Biochemist: The target is adenylate kinase from Tropheryma whipplei.

Its sequence is: MRAIMVGPPGSGKGTQCGLIQSRLGISVIATGDVFRERMKTDMALRDIVSSGGYVSDSTTNRIVEDCLDKEDVSSGFVLDGYPRTLQQLDFLEGFLKRRALTLDAVFSLEVATDLLIERLRARSKESGRTDDRDSVIARRLEIYTEMTLPIIDACEEKGLLHRIDASKGIEEVFQSIKDVFDRVTI

The starting minibinder is: MRVALSVYQPHYPFIEFESENSEELTEEDLEELEEFKEFLKEEGKKKGKKVDIMFYVGDDDEFVEASYDVEPPEELQEKLKKIIKLLPEMRFDN

Folding the sequences together gives this model.
Amino acid sequence: MRAIMVGPPGSGKGTQCGLIQSRLGISVIATGDVFRERMKTDMALRDIVSSGGYVSDSTTNRIVEDCLDKEDVSSGFVLDGYPRTLQQLDFLEGFLKRRALTLDAVFSLEVATDLLIERLRARSKESGRTDDRDSVIARRLEIYTEMTLPIIDACEEKGLLHRIDASKGIEEVFQSIKDVFDRVTI
Amino acid sequence: MRVALSVYQPHYPFIEFESENSEELTEEDLEELEEFKEFLKEEGKKKGKKVDIMFYVGDDDEFVEASYDVEPPEELQEKLKKIIKLLPEMRFDN
């Protein structure tokens, strides 16, 4: 299974990716982790990010491709946080096609906005982090929606999209994802 | 008090820079942060679609925002470099 995980802040996406890796033995590639590690040694990338500079699709694609080249992609993977643009989605599909592989599924973790706000408020109270204030939460959810909608629409048109009700408990959400894994890998 | 700067682009994960310990910021540092807030507020009267910068300082649930169609102007990039030195904690959201 080669899949993409999509979900807003507070959807439990990281928790589910962790369960996929630990229980199904499928490699998870979280692009935030990839960028963080790369920036420790790639000072040019760090300078661009630290100045609010523009990072191109080609740069992002190259970083992700380097990571995928170290993986056994025929055995499966889940990407978290990539692709973020239609150009990146096309690049990923091209990468897989050159290896006689396909993208098999896109999981969209769906949670009502009010529940997301409640979850992120609870996280803010526990951690004291300012990124979880009400106005910041609302703006982050707005940005997520604007960025993610083109990807979701494209994946739905390709018949790859699976909408997962992520308002449920952790085990119920995981079982919904696993049910799709079992159906798709036949 | 918290101080945070978020840099968002659609091409890679949401990145946030935070102060590790805001109590160690000098009065001069706080003045520089407030000057940057006012600068970014004025920049935010222009709307872009590719790069989004959010900044807040203080205890209020208030932030300023500016957006650009391409990379930010050079003056803003130089100011960001200075501000980020005061915000050593880096966090990514996928």
């Amino acid at each position: 299974m080669r899949a993409i995980m999509v979900g807003p802040p507070g959807s439990g996406k990281g928790t589910q990716c962790g369960l996929i890796q630990s229980r199904l033995g499928i490699s998870v590639i979280a692009t935030g982790d990839v960028f963080r590690e790369r920036m420790k040694t790639d000072m040019a990338l760090r300078d661009i990010v630290s100045s609010g500079g523009y990072v191109s699709d080609s740069t992002t694609n190259r970083i992700v491709e380097d990571c995928l080249d170290k993986e056994d992609v025929s055995s499966g993977f889940v990407l978290d946080g990539y692709p973020r643009t239609l150009q990146q989605l096309d690049f990923l599909e091209g990468f897989l096609k050159r290896r006689a592989l396909t993208l098999d599924a896109v999981f969209s973790l769906e949670v009502a906005t009010d529940l997301l706000i409640e979850r992120l408020r609870a996280r803010s109270k526990e951690s004291g982090r300012t990124d979880d204030r009400d106005s910041v939460i609302a703006r982050r959810l707005e940005i997520y929606t604007e960025m993610t909608l083109p990807i979701i629409d494209a994946c739905e048109e390709k018949g790859l999209l699976h909408r997962i009700d992520a308002s449920k408990g952790i085990e119920e959400v995981f079982q919904s994802i696993k049910d799709v894994f079992d159906r798709v890998t036949i | 008090m918290r101080v945070a700067l978020s840099v968002y682009q659609p091409h890679y994960p949401f990145i946030e820079f935070e102060s590790e310990n805001s109590e160690e910021l000098t009065e001069e540092d706080l003045e520089e942060l407030e000057e940057f807030k006012e600068f970014l507020k004025e920049e935010g009267k222009k709307k872009g679609k590719k790069v989004d910068i959010m900044f807040y300082v203080g205890d209020d649930d208030e932030f300023v925002e500016a957006s650009y169609d391409v990379e930010p102007p050079e003056e803003l990039q130089e100011k960001l470099k200075k501000i980020i030195k005061l915000l050593p904690e880096m966090r990514f959201d996928n």

Structural biologist: All structures and binding effects here are computed predictions, not laboratory measurements.

Biochemist: Would isoleucine in place of the binder's Tyr12 tighten or loosen the grip on the target?

Structural biologist: Tighten it, the predictions say, so this becomes the running best. In this loop, tyrosine rests against the target's Phe35, Val49 and Val55. Isoleucine gives up Val49 but gains a backbone hydrogen bond to target Arg84, while binder Phe14 shifts onto target Tyr144 and Met147. A smaller hydrophobic residue may let the loop settle better.

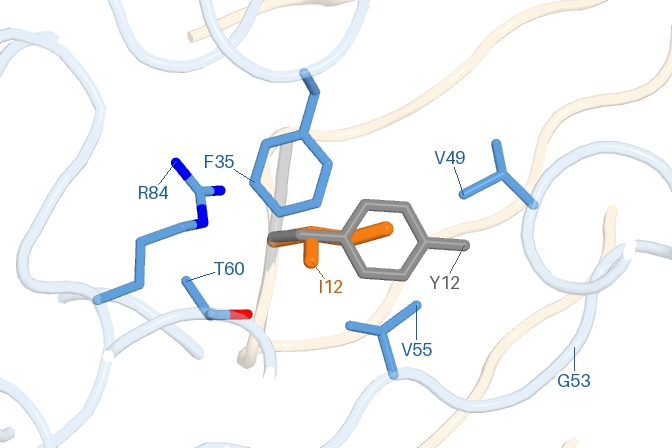
Isoleucine (orange) in place of Tyr12 (gray), with target residues in blue, including Phe35, Val55 and Arg84. Throughout, dashed lines are the polar contacts of just the one model drawn; the text follows the consensus of the predictions, so the two can differ.

Biochemist: What's the binding outcome of methionine in place of Gln9?

Structural biologist: No meaningful shift is predicted, so Gln9 stays. This loop glutamine hydrogen-bonds to the backbone of target Gly53 and Val55. Methionine lies against target Tyr54 and Val55, perhaps offsetting the lost bonds with nonpolar contact.

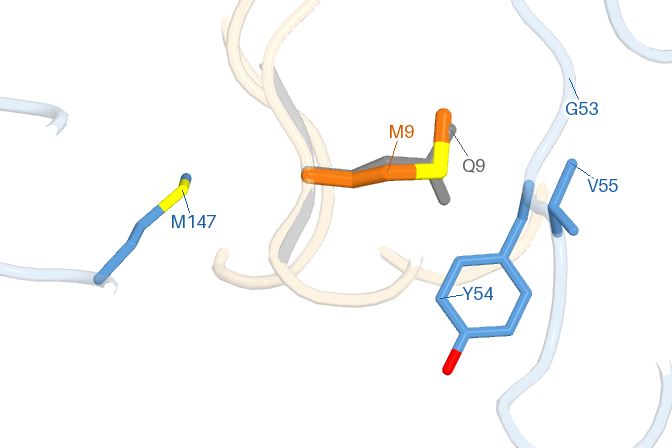
Methionine in place of Gln9, beside target Gly53, Tyr54 and Val55.

Biochemist: Assuming the mutant with methionine in place of Lys50 were built, would it beat the running best?

Structural biologist: Probably not; they're predicted to be even, and Lys50 stays. Either side chain at this strand position only grazes the target's Met147.

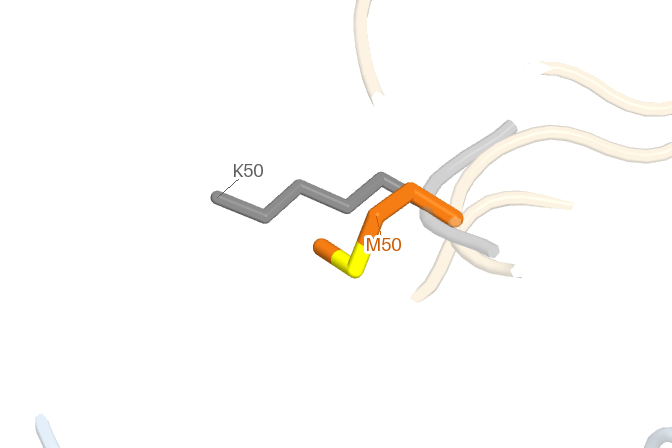
Methionine in place of Lys50, with no target residue close enough to draw.

Biochemist: Tell me plainly whether aspartate in place of Gln9, together with glycine in place of Pro13, helps or harms binding.

Structural biologist: Harms, by prediction, so neither is kept. Aspartate holds the hydrogen bond to target Val55 but loses Gly53 and Tyr54. Glycine, in the same loop, removes proline's contact with target Thr31 and Phe35. This pair alone can't tell us which loss matters.

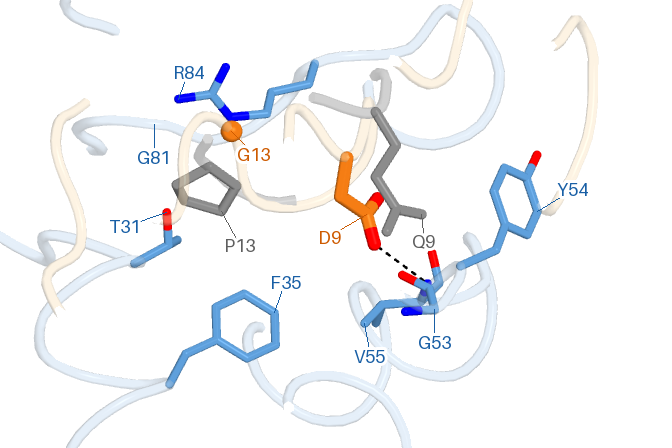
Aspartate in place of Gln9 and glycine in place of Pro13, near target Thr31, Phe35 and Val55.

Biochemist: Should I expect serine in place of His11 to boost binding?

Structural biologist: Yes, a boost is predicted, and serine joins the running best. Histidine hydrogen-bonds to target Tyr54 and leans on the stretch through Asp57. Serine bonds to the backbone of target Val55 instead, keeping the loop's backbone bonds to target Thr60 and Gln88. A short polar side chain may simply fit more comfortably.

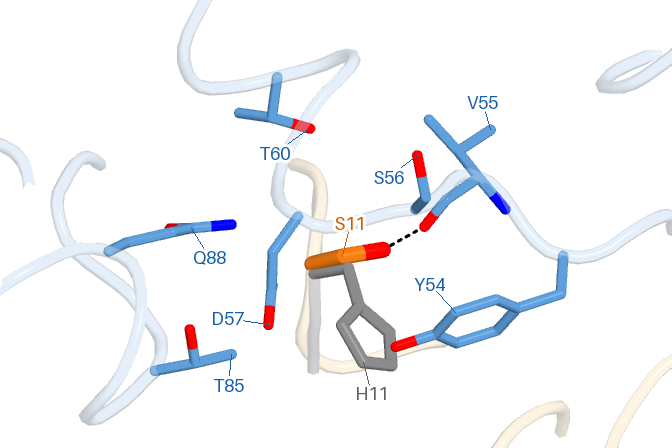
Serine in place of His11, among target Tyr54, Val55, Thr60 and Gln88.

Biochemist: Would the mutant with methionine in place of Val51 bind better or worse than the running best?

Structural biologist: Neither; it's modelled as about the same, so Val51 stays. This strand valine touches target Tyr54, which methionine only brushes, suggesting the contact contributes little.

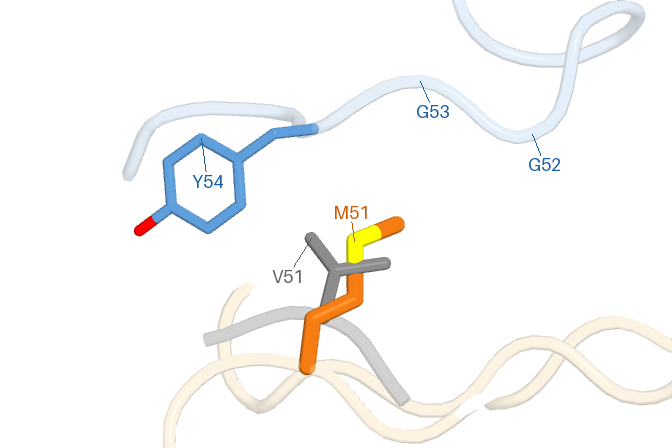
Methionine in place of Val51, near target Gly52, Gly53 and Tyr54.

Biochemist: Would glycine in place of Pro13, on its own, tighten or loosen the grip?

Structural biologist: Loosen it, in the prediction, so proline stays. The ring's contacts with target Thr31 and Phe35 vanish, as does the backbone bond from binder Ile12 to target Arg84. Proline probably supplies both a nonpolar surface and a stiff loop, and flexible glycine offers neither.

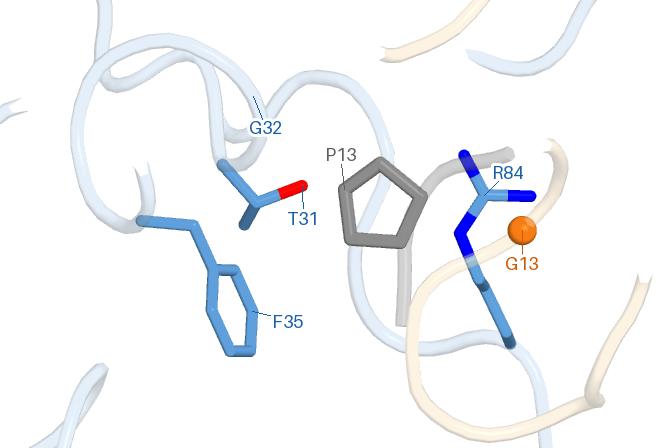
Glycine in place of Pro13, beside target Thr31, Phe35 and Arg84.

Biochemist: What's the binding outcome of asparagine in place of Ser11?

Structural biologist: No meaningful shift is expected, and Ser11 stays. Asparagine keeps serine's bonds and adds others to target Tyr54 and Asp57. Their benefit may be cancelled by the cost of stripping water from a larger polar group.

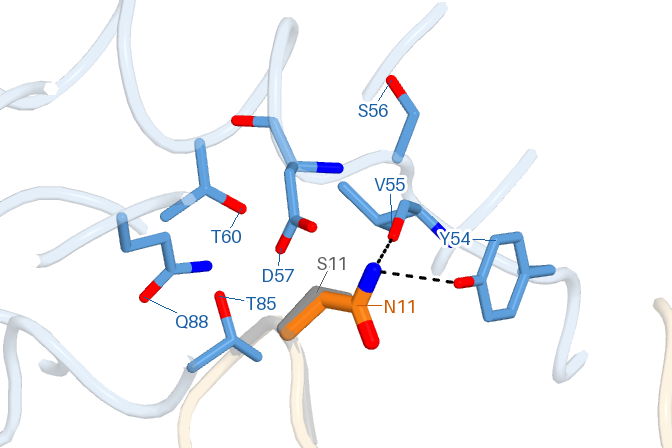
Asparagine in place of Ser11, among target Tyr54, Val55 and Asp57.

Biochemist: If the mutant with asparagine in place of Arg91 were built, would it beat the running best?

Structural biologist: Probably not; the computed result is a tie, so Arg91 stays. From its strand, arginine only skims target Arg36, and asparagine makes no lasting contact, so little seems to be at stake.

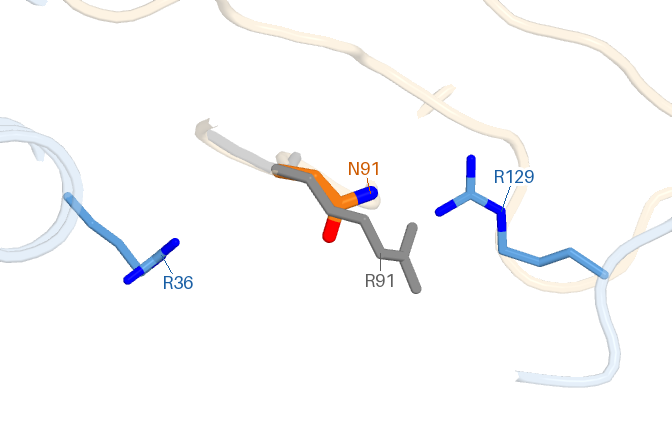
Asparagine in place of Arg91, near target Arg36 and Arg129.

Biochemist: Tell me plainly whether arginine in place of Asp60 helps or harms.

Structural biologist: Neither, really, as modelled, and Asp60 stays. This loop aspartate has no stable partner in the running best, and arginine hardly reaches target Arg133, which may explain why reversing the charge is tolerated.

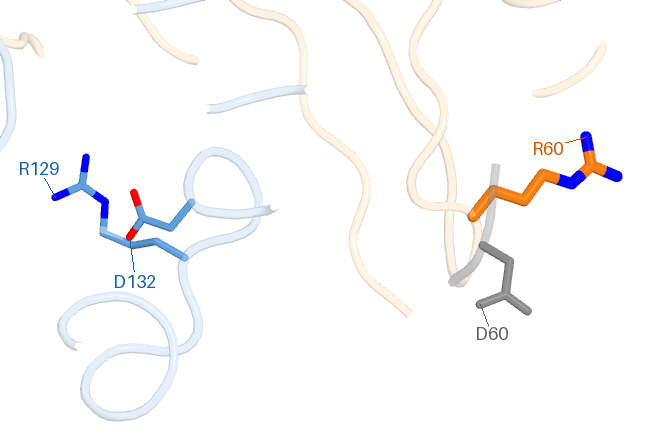
Arginine in place of Asp60, near target Arg129 and Asp132.

Biochemist: Should I expect a boost from glutamine in place of Ser6 plus tyrosine in place of Gln9?

Structural biologist: No, expect a decline; both are dropped. At strand position 6, either residue scarcely meets target Arg140. Tyrosine keeps the bond to target Gly53 but loses the one to Val55, and binder Glu16 loses its salt bridge with target Arg140. Neither mutation can be singled out.

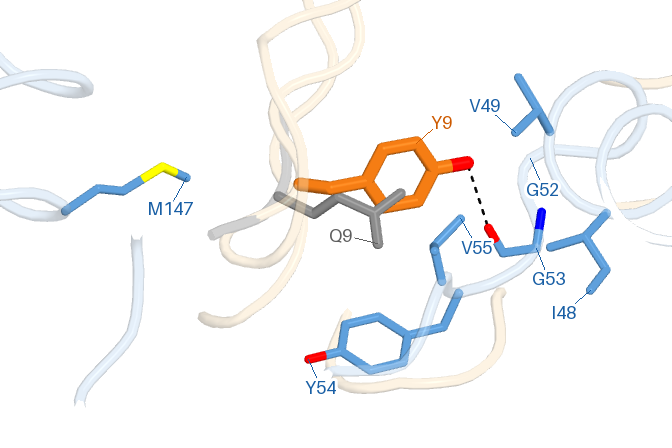
Tyrosine in place of Gln9, beside target Gly53, Tyr54 and Val55.

Biochemist: Would the mutant with valine in place of Asp52 and serine in place of Gly58 bind better or worse?

Structural biologist: Better, by prediction, and both enter the running best. Strand position 52 trades a salt bridge with target Arg139 for hydrophobic contact with target Ile143. The loop serine just reaches target Thr130, Asp131 and Arg133, where glycine had no steady contact. Binder Glu18 also gains a salt bridge to target Arg129, and binder Glu20 a hydrogen bond to target Thr130. Either mutation, or both, could be responsible.

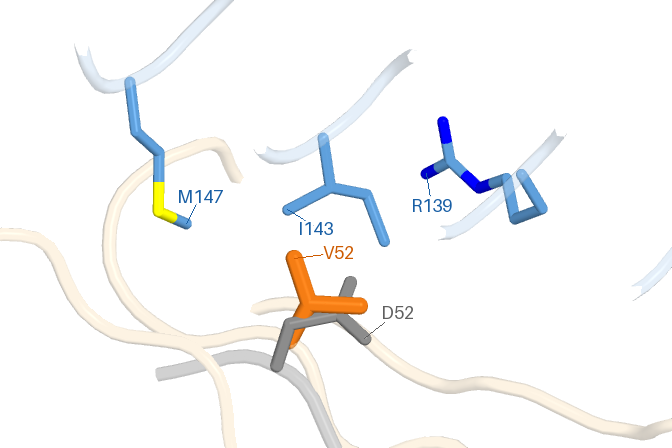
Valine in place of Asp52, near target Arg139, Ile143 and Met147.

Biochemist: Would aspartate in place of Arg2, with asparagine in place of Ser11, tighten or loosen the grip?

Structural biologist: Loosen it greatly, the predictions say, so neither is kept. The mutant can't be placed reliably on the target, leaving its contacts unknown. The binder's Arg2, in a loop, had a salt bridge with target Asp132, though it also sat near target Arg129 and Arg140. Asparagine alone was neutral earlier, so suspicion falls on the aspartate or the combination.

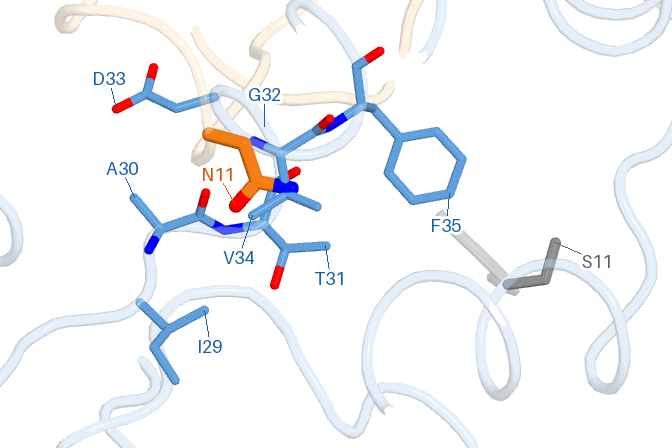
Asparagine in place of Ser11, overlaid on the earlier design's pose, with target residues Ile29 through Phe35.

Biochemist: What's the binding outcome of aspartate in place of Pro13?

Structural biologist: A large predicted reduction, so proline stays. There is no trustworthy bound arrangement to inspect. My inference is that a charge is poorly suited to the spot where proline meets target Thr31 and Phe35, and that the loop loses rigidity too.

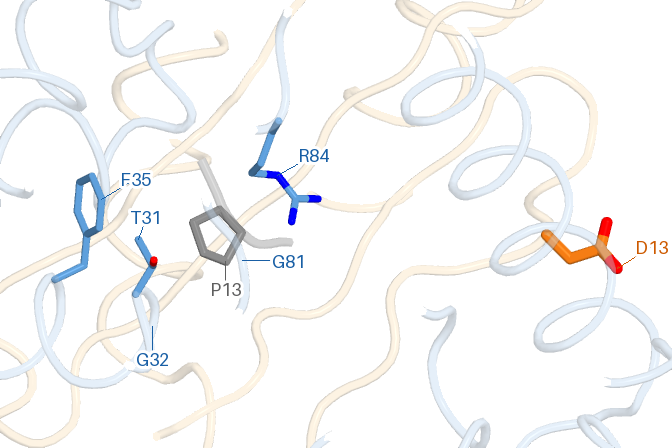
Aspartate in place of Pro13, overlaid on the earlier design's pose, near target Thr31, Phe35 and Arg84.

Biochemist: Assuming the mutant with glutamine in place of Phe92 were built, would it beat the running best?

Structural biologist: Probably not; they're modelled as even, and Phe92 stays. Its ring reaches from a strand to the target's helical Gly32, Phe35, Arg36 and Met39, while glutamine retains only Gly32. The contacts don't explain why that costs so little.

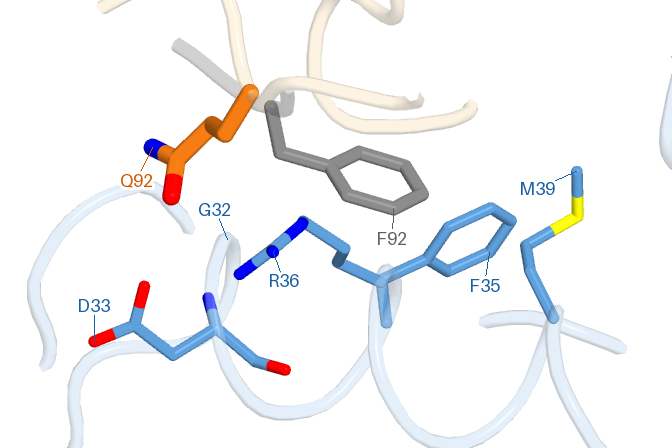
Glutamine in place of Phe92, beside target Gly32, Phe35, Arg36 and Met39.

Biochemist: Tell me plainly whether glutamine in place of Glu18 helps or harms.

Structural biologist: Harms, and severely, in the prediction, so Glu18 stays. This strand glutamate forms a salt bridge with target Arg129. Glutamine is similar in size but neutral, which suggests the charge matters, although the mutant's placement is too uncertain to show new contacts.

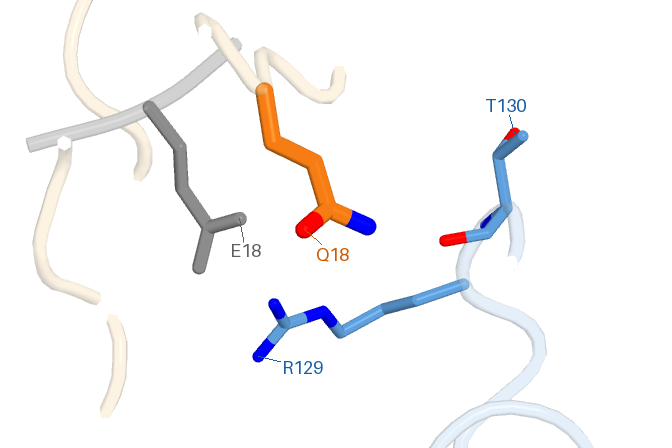
Glutamine in place of Glu18, overlaid on the earlier design's pose, near target Arg129 and Thr130.

Biochemist: Should I expect methionine in place of Ile12 to boost binding?

Structural biologist: No, expect no change; Ile12 stays. Methionine preserves the contacts with target Phe35, Val55 and Arg84 and also reaches Val49. Tyrosine reached that valine too, so touching it appears to offer little.

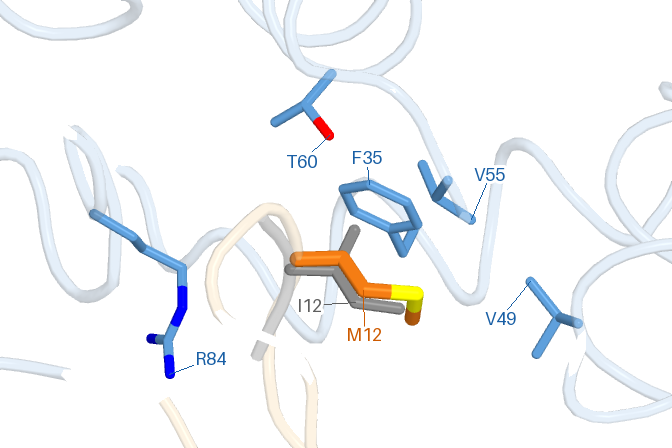
Methionine in place of Ile12, among target Phe35, Val49, Val55 and Arg84.

Biochemist: Would the mutant with phenylalanine in place of Gln9 bind better or worse than the running best?

Structural biologist: Neither; predicted binding is about the same, so Gln9 stays. The ring gives up glutamine's hydrogen bonds but lies along target Gly52, Gly53 and Tyr54, which may compensate.

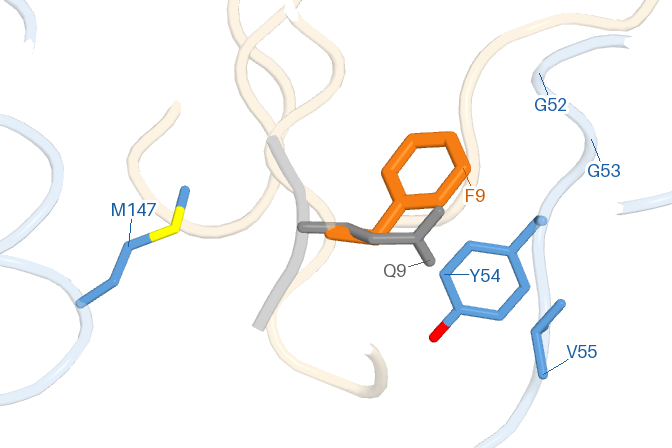
Phenylalanine in place of Gln9, beside target Gly52, Gly53 and Tyr54.

Biochemist: Which design comes out best overall?

Structural biologist: The one carrying Ser11, Ile12, Val52 and Ser58. It is predicted to bind far better than the start, with a confidently modelled interface.

Its sequence is: MRVALSVYQPSIPFIEFESENSEELTEEDLEELEEFKEFLKEEGKKKGKKVVIMFYVSDDDEFVEASYDVEPPEELQEKLKKIIKLLPEMRFDN

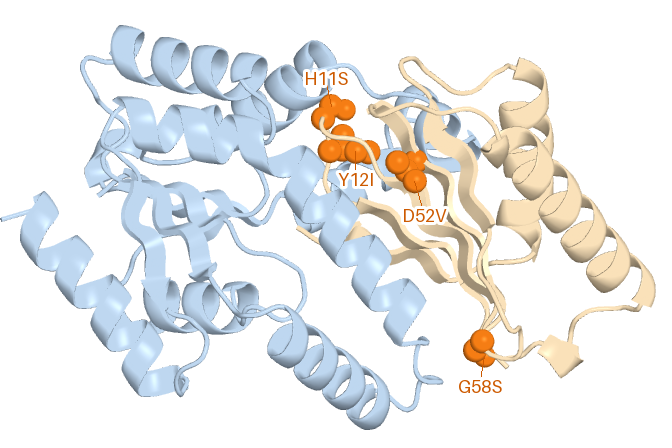
The whole final complex, with the target pale blue, the binder pale orange and side chains that differ from the start as orange spheres.

Biochemist: So what does this target want from a binder?

Structural biologist: The predictions favor a compact, well-shaped loop at binder positions 11 to 13. That means a small serine at 11 to bond with the backbone of target Val55, isoleucine or methionine at 12 against target Phe35 and Val55, and proline at 13 against target Thr31 and Phe35.

Elsewhere they favor a negative charge at binder position 18, facing target Arg129, and valine at 52, against target Ile143, together with serine at 58. Keeping binder Arg2 near target Asp132 looks prudent. Binder position 9 accepts glutamine, methionine or phenylalanine, and positions 50, 51, 60, 91 and 92 tolerate the mutations tried.

They argue against glycine or aspartate at 13 and against neutralizing Glu18. Aspartate at 2, glutamine at 6, and aspartate or tyrosine at 9 appear only in unfavorable pairs, so their individual effects remain uncertain.